Scientist: The target is the ApaG domain from a Verrucomicrobiae bacterium, and the binder is a nanobody.

Target sequence: MPSLQTPPNLPYPFVYFITVRNHSDRPITLRGRKWIVSEENGETQVVEGTGITGLTPKLEPGEHFSYNSYHTVATNAEVTGSYLVEDDLGGLYFTPIPRFRLSVPEW

Starting nanobody: EVQLVESGGGLVQTGGSLRLSCTASGSLSSFGNMGWYRQVPGTQYELVAGIFSFGFTTYEDSVKGRFTISRDNAKNTLYLQMNSLKPEDTGMYYCAGEDRKTSDYSWGQGTQVTVSS

This is the structural model for those sequences.
Amino acid sequence: MPSLQTPPNLPYPFVYFITVRNHSDRPITLRGRKWIVSEENGETQVVEGTGITGLTPKLEPGEHFSYNSYHTVATNAEVTGSYLVEDDLGGLYFTPIPRFRLSVPEW
Amino acid sequence: EVQLVESGGGLVQTGGSLRLSCTASGSLSSFGNMGWYRQVPGTQYELVAGIFSFGFTTYEDSVKGRFTISRDNAKNTLYLQMNSLKPEDTGMYYCAGEDRKTSDYSWGQGTQVTVSS
Repeated sequence: MPSLQTPPNLPYPFVYFITVRNHSDRPITLRGRKWIVSEENGETQVVEGTGITGLTPKLEPGEHFSYNSYHTVATNAEVTGSYLVEDDLGGLYFTPIPRFRLSVPEW
Repeated sequence: EVQLVESGGGLVQTGGSLRLSCTASGSLSSFGNMGWYRQVPGTQYELVAGIFSFGFTTYEDSVKGRFTISRDNAKNTLYLQMNSLKPEDTGMYYCAGEDRKTSDYSWGQGTQVTVSS
């Protein structure tokens, strides 16, 4: 991880290289995402919208889509999220991402 | 809306180099992150290299050590220096940026890179 300088009032950045892979036996389309970042200071950040990177990638079985993203936080935080997925019959499902933590440096 | 226009693609032999440019119609500082994506025929778009407004860069494993992403805010231009090119690097290359205020993405129309054996 590169060394990142933050001014005294700026949040700590966390960067992600994200790969979403279709492990099912049917085509799917990624239609949206929702991320919930719950900071220990009680603040909650919600990032949601249609599409992924402005696209609605269609993934055949075994295909993947990769993109980068980031969050900035002031404290330790817990991240949850989901993708809105459309199957080839038009059904819409939320597919949760495993919960994980962000740990900021102690100074 | 900030528009992105790619250039610098072309035909090159294996082992050769190309430098892709992506010029923005507005300030690059409007983007919280930017990246170069490629689409190899018959496959999905994949992020090749990314750069964040705070300077951090990321690369797909297959291009590490060969490709370098950089930006020049004075010229409103994002670059991808591609060295030691291989036939599997052939594809249409796009630049894209995520607006830091809205999280909307802007995409260019792409520039073709073809690496011959």

Where does the nanobody sit?

Colleague: On target strands carrying P13, V15, F17 and the stretch from F65 to Y70, and on a loop that includes T53, L55 and K58. Nanobody CDR2 lies over the strands, while framework residues Q44, Y45 and W107 meet the loop. Numbering is sequential along each chain, with no antibody scheme. All structures and binding effects here are computed, not measured.

Scientist: Each step mutates the best design so far, the reference. First comes Y to Q at position 105, in CDR3, where the tyrosine rests against target T53. What happens?

Colleague: The mutant is inferior by the score. No reliable pose emerges, so the cause is uncertain, though a flexible, polar side chain may suit this spot poorly.

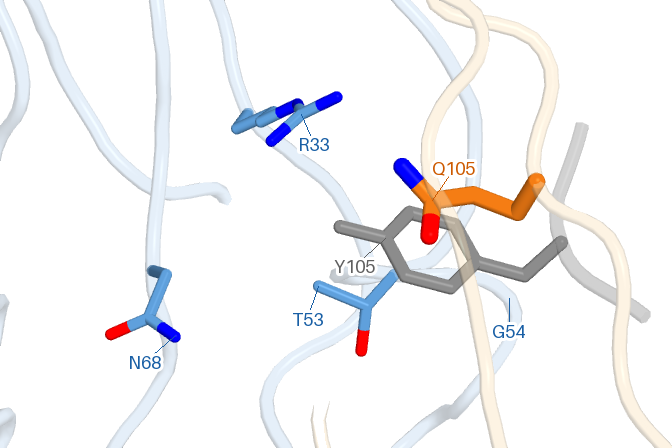
Y to Q at nanobody position 105 near target T53 and G54, with the old side chain gray, the new one orange and target residues blue. The close-ups each come from a single predicted structure, whose polar contacts are dashed; only those that persist from model to model count as bonds in the text.

Scientist: What about G to N at position 50? This CDR2 glycine only grazes target N68.

Colleague: That is expected to enhance affinity, and it becomes the reference. The asparagine packs against N68, and nanobody T58 gains a hydrogen bond to the same residue, although nanobody Y37 loses contact with target Y67. The small amide probably fills a gap beside a polar partner.

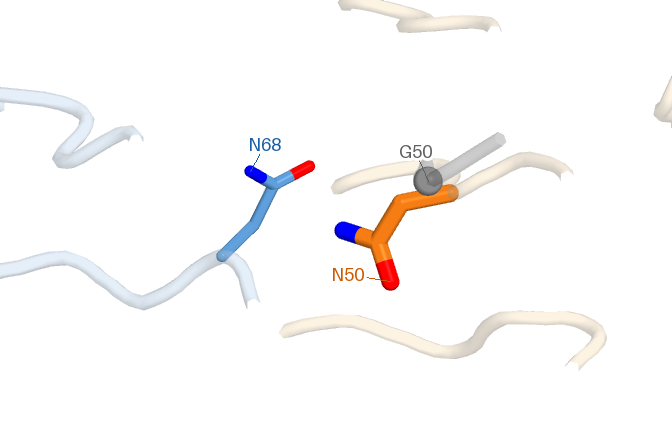
G to N at position 50, with target N68.

Scientist: In CDR1, G32 has only slight contact with target Y70. How does G to I at position 32 fare?

Colleague: By the score it is far inferior, and the complex cannot be modelled with confidence. Glycine allows backbone shapes that a branched residue resists, so isoleucine may distort the loop.

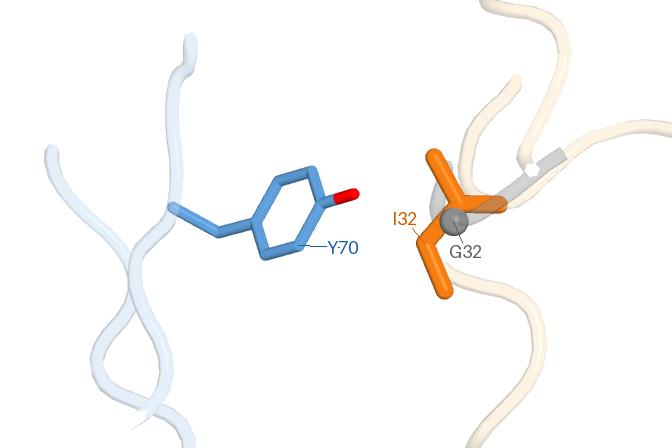
G to I at position 32, with target Y70.

Scientist: And F to I at position 52? That CDR2 ring lies against target V15, N68 and Y70.

Colleague: A large reduction in affinity is expected, and there is no dependable pose to inspect. Isoleucine is still hydrophobic, but it presumably cannot span those residues as a flat ring does.

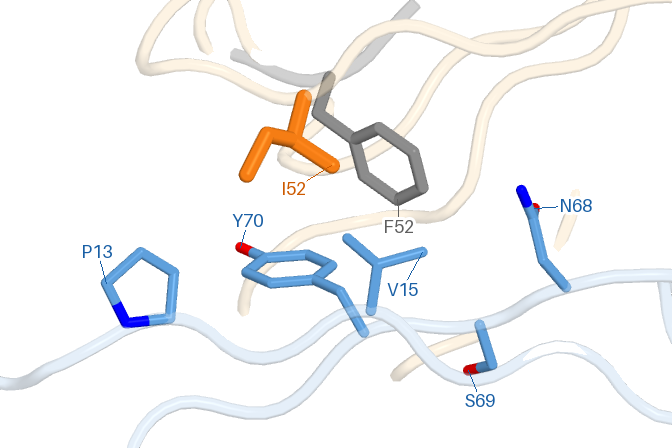
F to I at position 52, with target V15, N68 and Y70.

Scientist: Next is S to R at position 103, in CDR3. The serine just brushes target R33 and V47.

Colleague: This is superior by the score and is carried forward. The arginine packs against target V47 and Y70 and hydrogen-bonds to S69 and the backbone of Y70, while its own backbone bonds to target R33. Its length and hydrogen-bond donors seem to reach partners that serine cannot, despite the positive charge nearby.

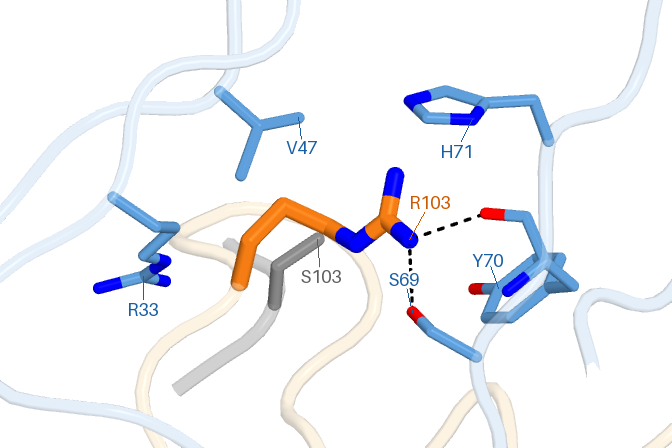
S to R at position 103, with target R33, V47, S69 and Y70.

Scientist: With N50 and R103 in place, what does Y to K at position 105 do? The tyrosine still leans on target T53.

Colleague: It is expected to reduce affinity sharply, and no trustworthy pose results. Like glutamine, lysine is long and polar. Its charge may be a further burden near nanobody R103 and target R33.

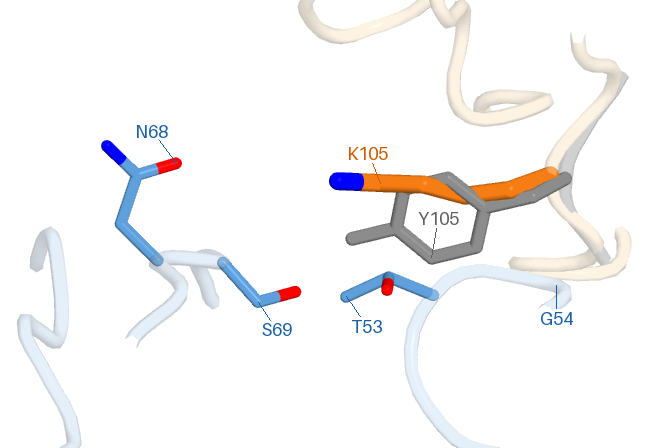
Y to K at position 105, with target T53 and G54.

Scientist: And Y to G at position 105, removing the side chain that meets target T53?

Colleague: The score is about level, and the reference keeps tyrosine. Glycine hardly touches target T53 and G54, but contacts appear elsewhere: nanobody N33 with target Y70, nanobody Y37 with target F65, and a salt bridge from nanobody E98 to target R33. These may compensate. The ring looks dispensable, so glutamine and lysine probably suffer from what they introduce.

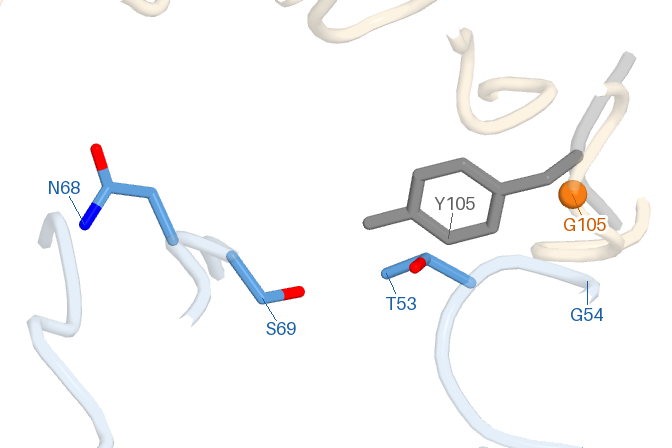
Y to G at position 105, with target T53 and G54.

Scientist: Nanobody F52 now contacts target S69 as well as V15, N68 and Y70. What of F to V at position 52?

Colleague: It is far inferior by the score, with no convincing placement on the target. Valine is shorter than isoleucine and likely leaves the same space unfilled.

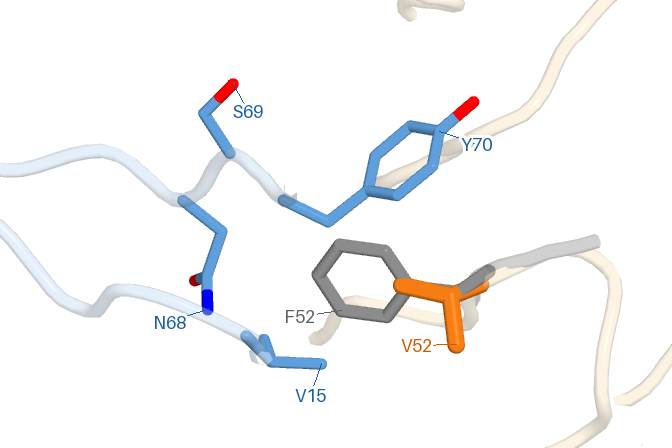
F to V at position 52, with target V15, N68, S69 and Y70.

Scientist: Nearby in CDR2, F54 sits on target P13 and V15. How about F to L at position 54?

Colleague: Affinity is expected to fall steeply. The model settles on no clear pose, but proline and valine offer a nonpolar surface that a broad ring may cover better than leucine.

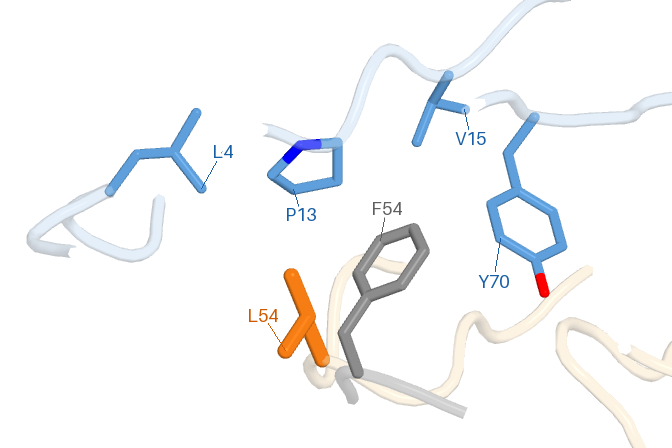
F to L at position 54, with target P13 and V15.

Scientist: G to I at position 32 comes up again, this time with R103 present. The glycine still only skims target Y70.

Colleague: Once more it is far inferior by the score, though now there is a pose. The isoleucine packs on Y70 and nanobody S53 hydrogen-bonds to it, but nanobody R103 loses its packing there. Crowding or loop strain may outweigh the new contacts.

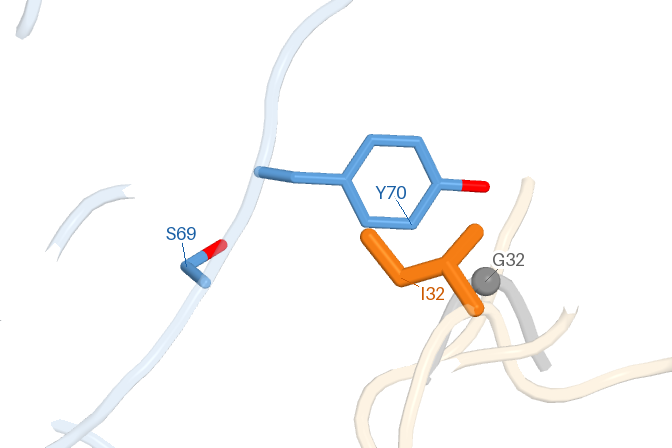
G to I at position 32, with target S69 and Y70.

Scientist: What about N to Q at position 50, where the asparagine nestles against target N68?

Colleague: Expected affinity is essentially unchanged, so asparagine stays. Glutamine hydrogen-bonds to N68, while nanobody F52 loses contact with N68 and nanobody L47 with target Y67. The longer amide appears to trade neighbouring packing for its bond.

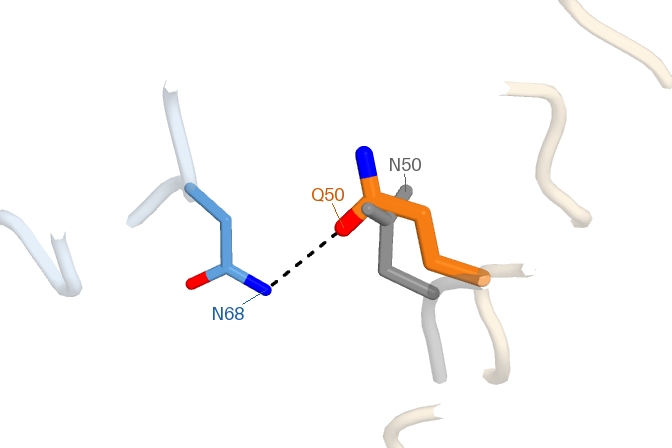
N to Q at position 50, with target N68.

Scientist: Then F to I at position 54, replacing the ring over target P13 and V15?

Colleague: The score rates it far inferior, and its pose is unresolved. Together with leucine, this suggests that hydrophobicity without the ring's shape is insufficient.

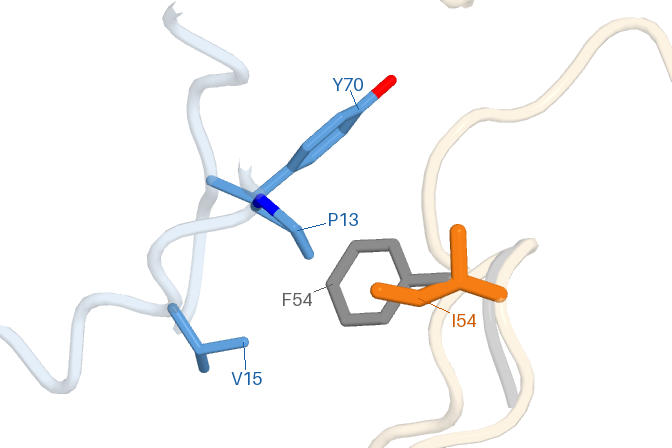
F to I at position 54, with target P13 and V15.

Scientist: And F to Y at position 54, which adds a hydroxyl to that ring on target P13 and V15?

Colleague: That is expected to reduce affinity, though less than leucine or isoleucine. Tyrosine keeps both partners, so the contacts do not explain the drop. Perhaps the hydroxyl is awkward to accommodate in nonpolar surroundings.

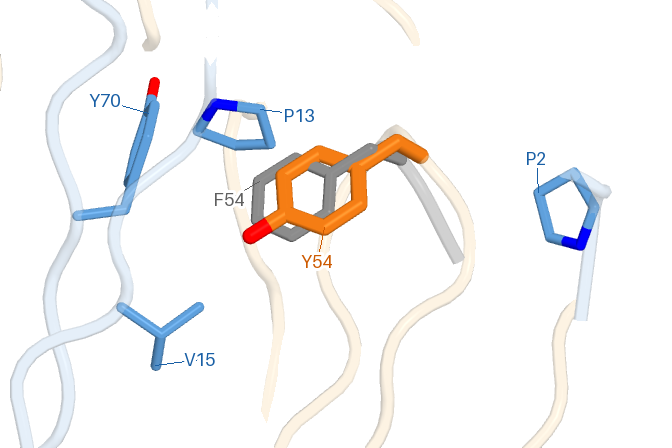
F to Y at position 54, with target P2, P13, V15 and Y70.

Scientist: How does F to S at position 52 do? The phenylalanine spans target V15, N68, S69 and Y70.

Colleague: It comes out far inferior by the score, without a credible pose. Small, polar serine fares like isoleucine and valine, which points to the missing ring as the shared problem.

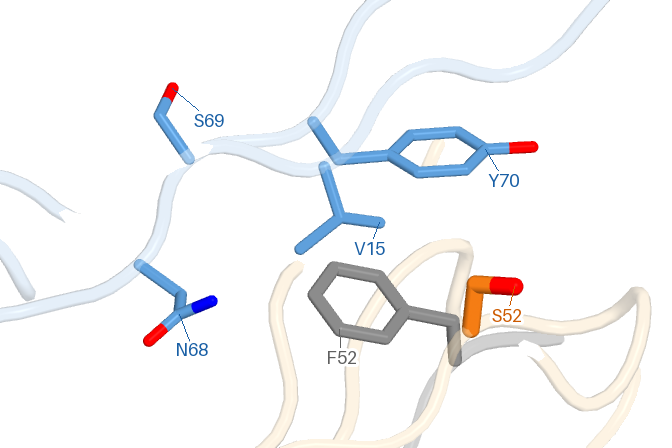
F to S at position 52, with target V15, N68, S69 and Y70.

Scientist: Now N to Q at position 33, in CDR1. The asparagine makes only glancing contact with target N68 and Y70.

Colleague: Enhanced affinity is expected, and this becomes the reference. The glutamine packs against Y70, probably thanks to its extra methylene. Hydrogen bonds also form from nanobody N50 to target N68 and from nanobody Q44 to target E63, so a small adjustment of the whole interface may contribute.

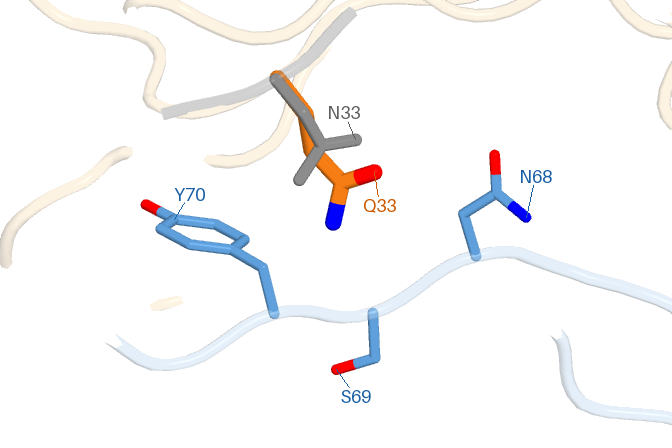
N to Q at position 33, with target N68 and Y70.

Scientist: In this reference, nanobody F54 touches target L4, P13, V15 and Y70. What follows from F to D at position 54?

Colleague: The design is far inferior by the score and has no reliable pose. Aspartate would both remove the ring and put a charge against a largely hydrophobic patch, where shedding water is costly.

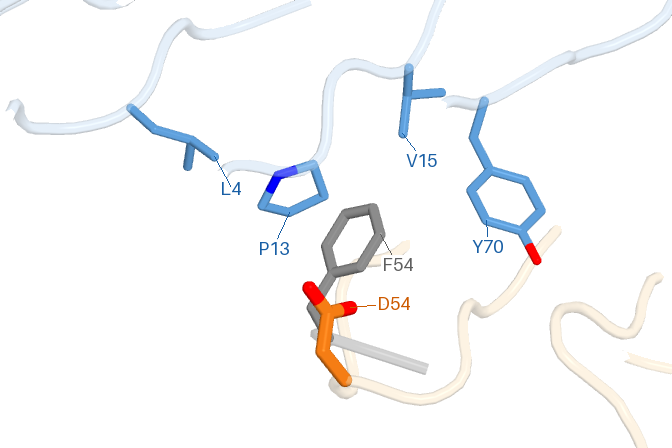
F to D at position 54, with target L4, P13, V15 and Y70.

Scientist: What about Q to R at position 33, where the glutamine lies on target Y70?

Colleague: Expected affinity is greatly reduced. The arginine hydrogen-bonds to the side chain and backbone of target N68 and packs on S69 and Y70. However, nanobody L47 loses target Y67 and N68, and nanobody F52 also loses N68. The larger, charged residue seems to make its contacts at the expense of the surrounding fit.

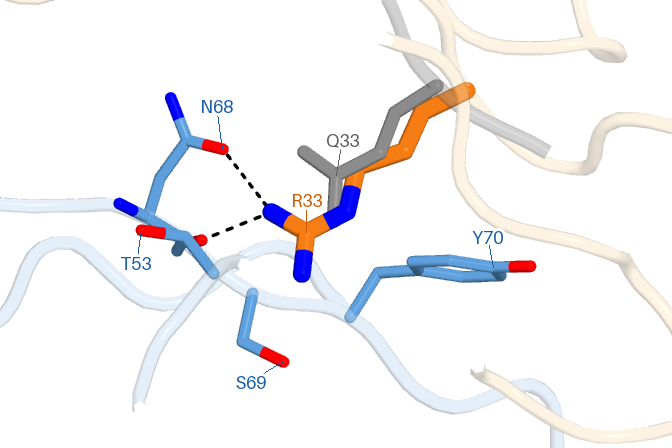
Q to R at position 33, with target N68, S69 and Y70.

Scientist: And F to E at position 54, on the patch formed by target L4, P13, V15 and Y70?

Colleague: That too is far inferior by the score, with the placement left uncertain. Glutamate reaches further than aspartate, but likely brings the same mismatch between charge and a nonpolar surface.

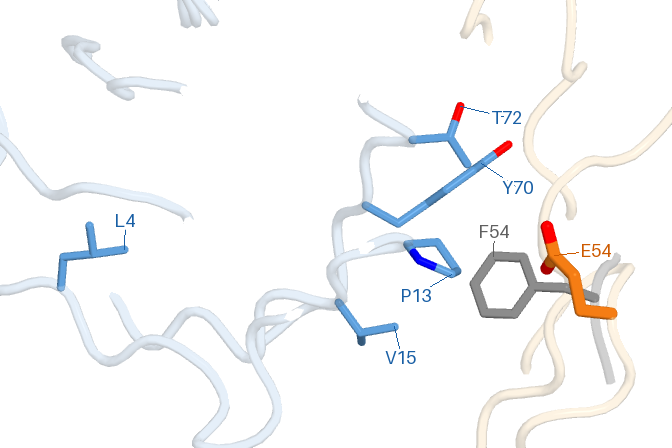
F to E at position 54, with target L4, P13, V15 and Y70.

Scientist: What does N to G at position 50 do? It restores the starting residue where asparagine now packs against target N68 and hydrogen-bonds to it.

Colleague: It is expected to reduce affinity, so asparagine remains. Glycine scarcely reaches N68. Nanobody Q33 picks up packing and a hydrogen bond there, and nanobody Q44 gains target F65 but loses its bond to E63. Nanobody T58 also loses target F17. The rearrangement apparently cannot replace an amide at position 50.

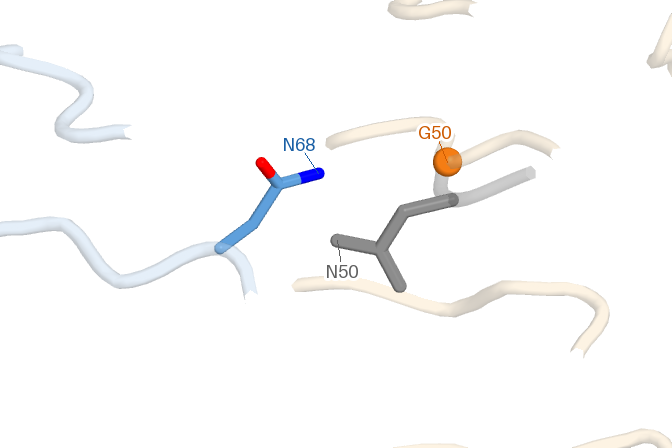
N to G at position 50, with target N68.

Scientist: Which design is best overall?

Colleague: The one combining G to N at position 50, S to R at position 103 and N to Q at position 33. It is far superior to the start by the score, although its predicted interface is only moderately confident.

Final nanobody: EVQLVESGGGLVQTGGSLRLSCTASGSLSSFGQMGWYRQVPGTQYELVANIFSFGFTTYEDSVKGRFTISRDNAKNTLYLQMNSLKPEDTGMYYCAGEDRKTRDYSWGQGTQVTVSS

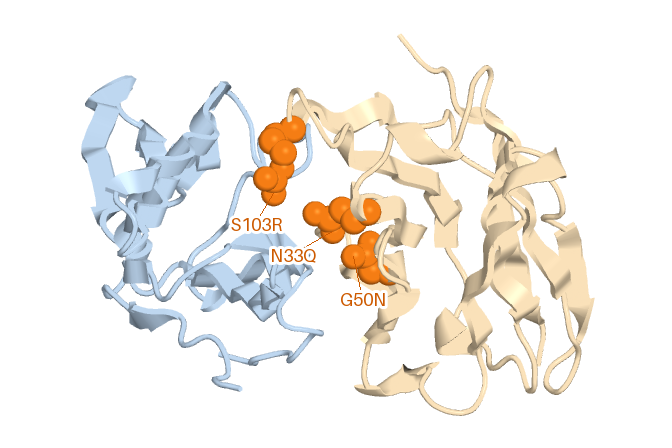
The final complex, with the target pale blue, the nanobody pale orange and the side chains that differ from the start as orange spheres.

Scientist: So what does this target want from a binder?

Colleague: The predictions favor phenylalanine at nanobody positions 52 and 54, covering target V15 and Y70 along with N68, P13 and L4. Around that core, they favor polar side chains of suitable reach: an amide at 50 facing target N68, glutamine at 33 against target Y70, and arginine at 103 reaching target V47 and Y70. Each replaces a residue that made little contact. Nanobody Q44, Y45, L47, F56, T58 and W107 also contribute to the modelled interface, but no step tests them.

The predictions argue against losing the ring at 52 or 54, adding a hydroxyl or negative charge at 54, and placing isoleucine at 32 or arginine at 33. Position 105 accepts tyrosine or glycine, but disfavors glutamine and lysine. Throughout, they favor added contacts that leave the neighbouring packing largely intact.